# Mutating an antibody Fv against a Streptomyces NERD domain-containing protein

The target, a NERD domain-containing protein from Streptomyces: MPAPGETLVRVTRSGGFAGETHTLVVQGDGSWSRLDAKAGPEGAGKLSEQGLAALRTALREADFARLPGIATGGPTIYDGFFYTFVHGGYEVAGEQESLPPALVRVVDALPPFTQD

The starting Fv (heavy chain H: and light chain L:, each numbered sequentially): VH: DVQLQESGPSLVKPSQTLSLTCSVTGDKITDDFWSWIRKFPGNRLEYMGFVGESGGTDYNPSLKSRISITRDTSKNQYYLDLNSVTTEDTATYYCANLLLDYWGQGTLVTVSA VL: DIVLTQSPATLSVTPGNSVSLSCRASQSVEYDLHWYQQKSHESPRLLIKYASTLESGIPSRFSGSGSGTDFTLSINSVETEDFGMYFCQQSATFNPTFGGGTKLEIK

Nothing here was measured: the structures were predicted, and every binding outcome was inferred from them.

## 1. H:Ser54

Mutating H: serine 54 to lysine, in CDR-H2, left predicted binding about the same. The serine had no consistent partner, whereas the longer lysine hydrogen-bonded to the backbone of target Val107 and Leu110 and rested against Asp108. These extra contacts brought no clear benefit, so the starting design remained the template.

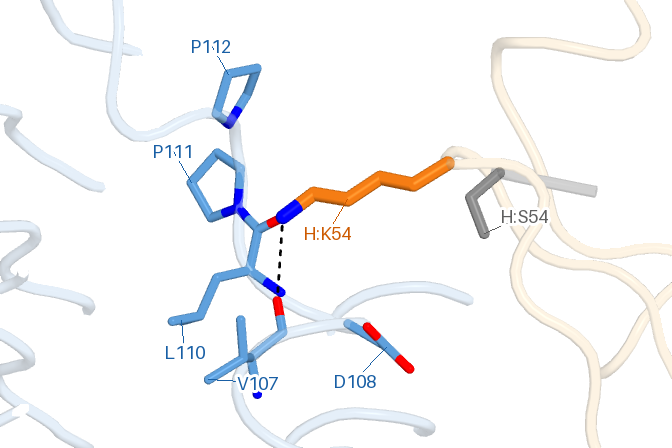
H: serine 54 (gray) to lysine (orange), with target Val107, Asp108, Leu110, Pro111 and Pro112 in blue. Each close-up shows one of several predicted models, with close polar atoms joined by dashes; a bond that most other predictions lack is treated as absent in the text.

## 2. H:Glu53, L:Val29 and L:Ala92

This mutant combined H: glutamate 53 to threonine, L: valine 29 to arginine and L: alanine 92 to asparagine, and the predicted effect was negative. H:Glu53 had hydrogen-bonded to target Ser48, and both light-chain residues had grazed target Arg60. A second arginine there may have been repelled, but the mutant could not be placed reliably on the target.

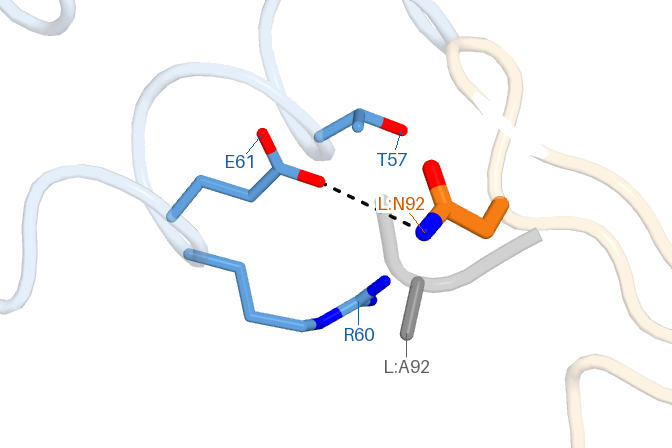
L: alanine 92 to asparagine, with target Thr57, Arg60 and Glu61.

## 3. H:Phe33 and H:Asn97

With H: phenylalanine 33 to serine and H: asparagine 97 to serine, the modelled interaction got much weaker. The CDR-H1 phenylalanine had covered target Gln50, Gly51 and Ala54, while the CDR-H3 asparagine also met Gln50. Glycine and alanine leave a flat patch on a helix that suits a ring. The serines were probably too small to substitute, although no dependable pose emerged.

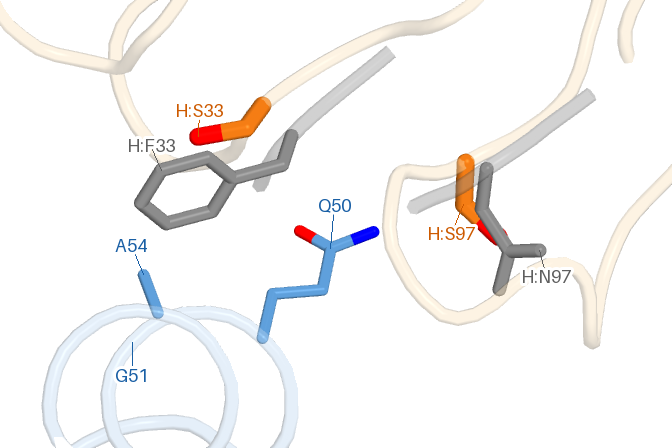
H: phenylalanine 33 and H: asparagine 97 to serines, with target Gln50, Gly51 and Ala54.

## 4. H:Asp32, H:Phe33 and H:Leu99

Together, H: aspartate 32 to arginine, H: phenylalanine 33 to methionine and H: leucine 99 to alanine were predicted to weaken binding greatly. All three original residues had pressed against target Gln50. The new contacts were uncertain, but a flexible methionine and a short alanine plausibly loosened that enclosure.

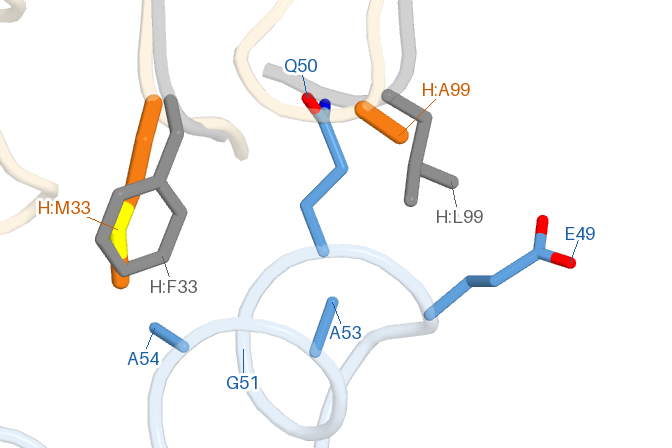
H: phenylalanine 33 to methionine and H: leucine 99 to alanine, overlaid on the template's pose, with target Glu49, Gln50, Gly51 and Ala54.

## 5. H:Asp32 and H:Leu99

Pairing H: aspartate 32 to glutamine with H: leucine 99 to arginine had a strongly negative predicted effect. H:Leu99, in CDR-H3, had lain against target Glu49 and Gln50, with a backbone hydrogen bond to the latter. Arginine could in principle pair with that glutamate, yet no reliable complex appeared, even with H:Phe33 intact.

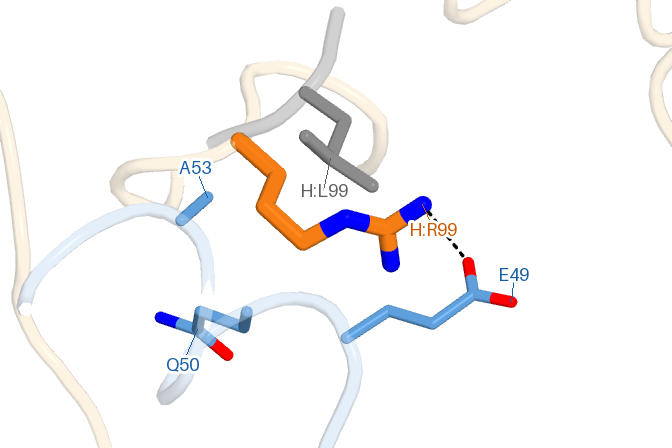
H: leucine 99 to arginine, with target Glu49, Gln50 and Ala53.

## 6. H:Leu99, L:Ala92 and L:Phe94

The mutations were H: leucine 99 to threonine, L: alanine 92 to aspartate and L: phenylalanine 94 to asparagine, and the modelled interaction became far weaker. L:Phe94, in CDR-L3, had spanned target Ala54, Thr57, Ala58, Glu61 and Arg105. Smaller polar residues probably cost packing on both chains, though the pose was too uncertain to show it.

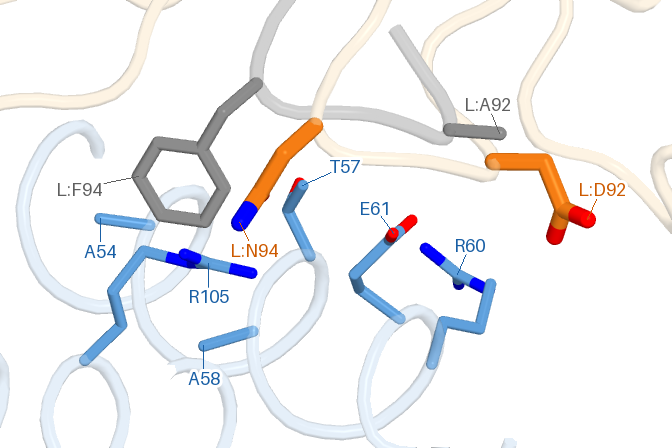
L: phenylalanine 94 to asparagine and L: alanine 92 to aspartate, with target Thr57, Arg60, Glu61 and Arg105.

## 7. H:Asp32, H:Phe33 and H:Leu99

Predicted binding fell sharply with H: aspartate 32 to serine, H: phenylalanine 33 to serine and H: leucine 99 to arginine. No trustworthy pose was found. Losing the ring and the leucine around target Gln50 was a likely cause, although neither was tested alone.

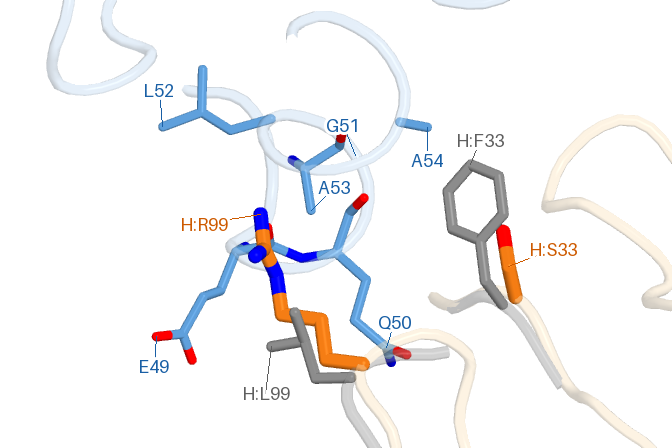
H: leucine 99 to arginine and H: phenylalanine 33 to serine, overlaid on the template's pose, with target Glu49 through Ala54.

## 8. H:Phe33, H:Glu53 and L:Phe94

Combining H: phenylalanine 33 to aspartate, H: glutamate 53 to alanine and L: phenylalanine 94 to proline was predicted to weaken binding severely. Both rings that had touched target Ala54 were gone, as was the side chain bonded to target Ser48. The new geometry was unresolved, but neither a charged aspartate nor a compact proline seemed likely to replace aromatic packing.

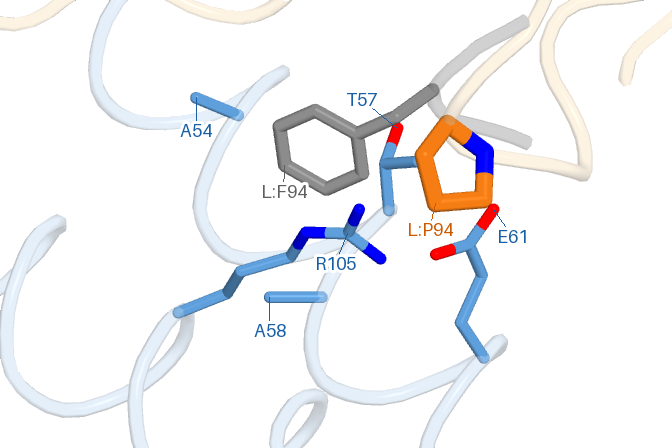
L: phenylalanine 94 to proline, overlaid on the template's pose, with target Ala54, Thr57, Ala58, Glu61 and Arg105.

## 9. H:Glu53 and L:Phe94

With H: glutamate 53 to isoleucine and L: phenylalanine 94 to histidine, the modelled interaction got stronger. H:Ile53 gave up the bond to target Ser48 and found no regular partner. L:His94 covered less surface than phenylalanine, but kept the backbone bond to target Glu61 and added hydrogen bonds to Glu61 and Arg105. Elsewhere, H:Phe33 picked up target Ala109.

A polar ring may have suited those charged neighbours better, though either mutation could have contributed. This mutant became the template.

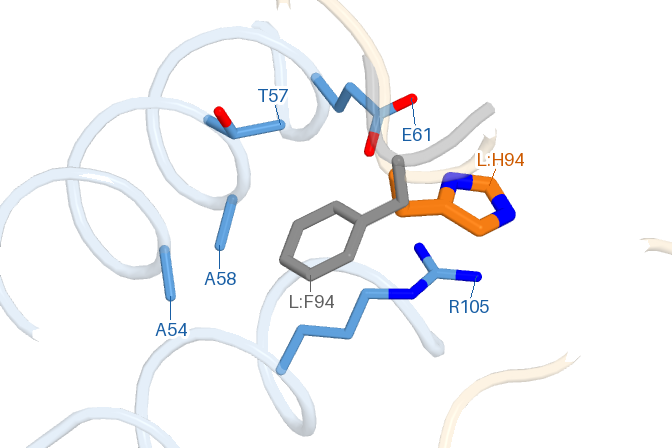
L: phenylalanine 94 to histidine, with target Ala54, Thr57, Ala58, Glu61 and Arg105.

## 10. H:Phe33 and L:Lys49

For H: phenylalanine 33 to glycine plus L: lysine 49 to arginine, the predicted effect was strongly negative. The framework lysine had formed a salt bridge with target Glu49, and arginine at least kept its charge. Glycine left no side chain to cover target Gln50, Gly51, Ala54 and Ala109, making it the likelier cause, though there was no reliable pose to check.

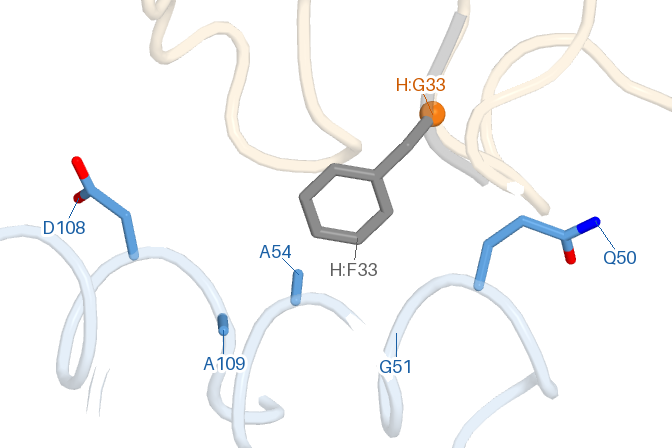
H: phenylalanine 33 to glycine, overlaid on the template's pose, with target Gln50, Gly51, Ala54, Asp108 and Ala109.

## 11. H:Lys28, H:Ser54 and L:Ala92

Together, H: lysine 28 to serine, H: serine 54 to lysine and L: alanine 92 to phenylalanine were predicted to strengthen binding. Neither H:Lys28 nor its replacement engaged the target consistently. H:Lys54 again reached target Asp108 and the backbone of Val107 and Leu110. L:Phe92 lay against target Arg60, which alanine had only brushed, and made a backbone hydrogen bond to it.

H:Leu99 also regained its backbone bond to target Gln50, while L:Glu30 lost its salt bridge to target Arg60 and L:His94 lost a hydrogen bond to target Glu61. Since H:Lys54 alone had been neutral on the starting design, the phenylalanine was a plausible contributor. All three mutations entered the template.

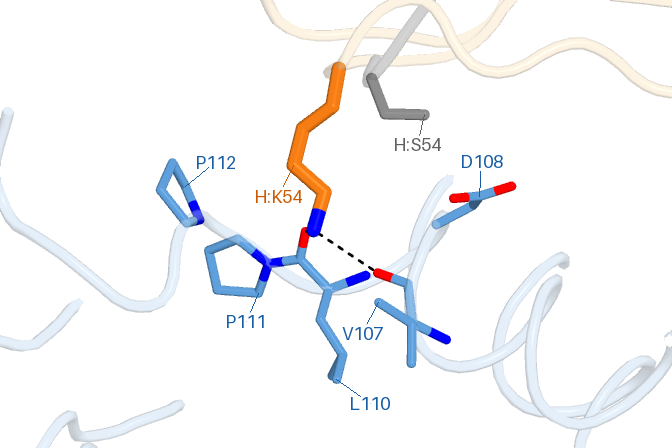
H: serine 54 to lysine, with target Val107, Asp108, Leu110, Pro111 and Pro112.

## 12. L:Pro96

Changing L: proline 96 to lysine had a positive predicted effect. Neither residue held a lasting contact with the target, so contacts did not explain the gain. Removing proline's backbone constraint may have let CDR-L3 settle differently. The lysine was carried forward.

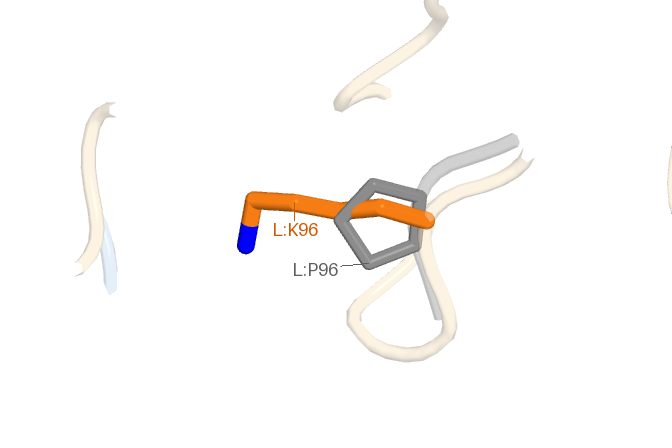
L: proline 96 to lysine, with no target residue near enough to draw.

## 13. H:Asp32, H:Lys54 and H:Leu98

After H: aspartate 32 to tyrosine, H: lysine 54 to isoleucine and H: leucine 98 to tryptophan, the modelled interaction was much weaker. Tyrosine touched target Gln50 and Gly51 but lacked aspartate's hydrogen bonds to Ser48 and Gln50. Isoleucine, having no amino group on its side chain, traded lysine's bonds for a backbone bond to target Asp108 and packing against Gln96, Val104 and Val107. Tryptophan kept leucine's contacts.

H:Phe33 also slipped off target Gln50 and Gly51, and H:Asn97 lost its hydrogen bond to that glutamine. The disruption apparently outweighed gains elsewhere, including a salt bridge from L:Lys49 to target Glu49.

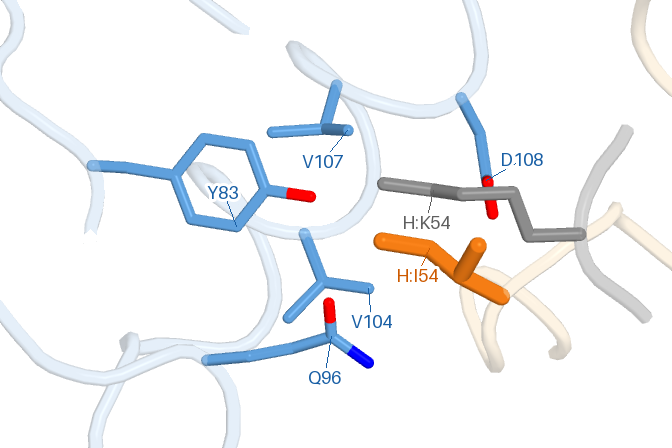
H: lysine 54 to isoleucine, with the template overlaid on the new pose and target Tyr83, Gln96, Val104, Val107 and Asp108.

## 14. L:Phe92

On its own, L: phenylalanine 92 to leucine was predicted to weaken binding greatly. Leucine kept both the packing and the backbone bond with target Arg60, and H:Asp58 even gained a salt bridge to target Arg105, so the contacts did not account for the drop. An aromatic face may have suited arginine's flat, charged group better than an aliphatic branch did.

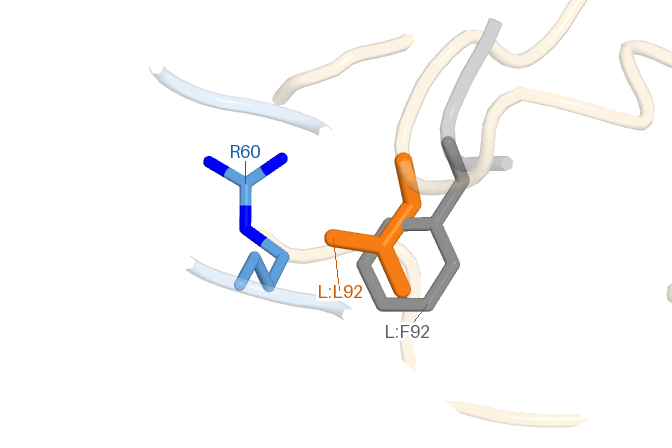
L: phenylalanine 92 to leucine, with target Arg60.

## 15. L:Ser91

Mutating L: serine 91 to isoleucine, in CDR-L3, made the modelled interaction weaker. Serine had only skimmed target Thr57 and Arg60, whereas isoleucine made a backbone hydrogen bond to Thr57. H:Asp58 and H:Leu99 gained contacts too, but H:Asp32 lost its hold on target Ser48 and Gln50. The bulkier residue may have shifted the Fv at that site's expense, and the template kept serine.

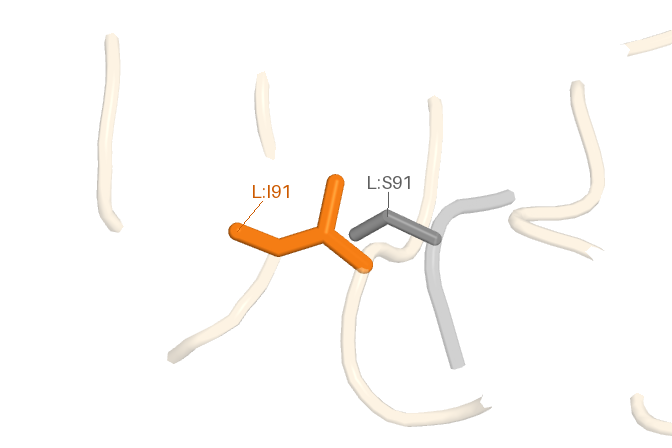
L: serine 91 to isoleucine, with no target residue near enough to draw.

## What the predictions favored

Mutant 12 was the best overall, with far stronger predicted binding than the start. It carried H:Ser28, H:Ile53, H:Lys54, L:Phe92, L:His94 and L:Lys96.

Its sequence: VH: DVQLQESGPSLVKPSQTLSLTCSVTGDSITDDFWSWIRKFPGNRLEYMGFVGIKGGTDYNPSLKSRISITRDTSKNQYYLDLNSVTTEDTATYYCANLLLDYWGQGTLVTVSA VL: DIVLTQSPATLSVTPGNSVSLSCRASQSVEYDLHWYQQKSHESPRLLIKYASTLESGIPSRFSGSGSGTDFTLSINSVETEDFGMYFCQQSFTHNKTFGGGTKLEIK

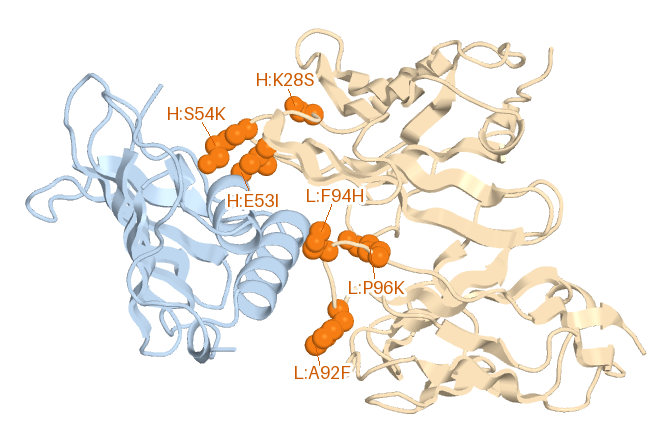
The final complex, with the target pale blue, the binder pale orange and the mutated side chains as orange spheres.

The predictions favored enclosing target Gln50, with hydrogen bonds from the short polar H:Asp32 and H:Asn97 and hydrophobic packing from H:Phe33, H:Leu98 and H:Leu99. On the light chain, they favored aromatic L:Phe92 against target Arg60, which also formed a salt bridge with L:Asp32, and lysine over proline at L: position 96. The polar ring of L:His94 by target Glu61 and Arg105, and the long donor H:Lys54 reaching the target backbone, belonged to improved mutants but were never shown to help alone.

The changes to avoid were those in mutants with weaker predicted binding: replacing H:Phe33 or H:Leu99 (always tested alongside other mutations), losing the aromatic ring at L: position 92 or 94, and adding bulk at L:Ser91. New contacts elsewhere did not compensate when the modelled grip on target Gln50 loosened.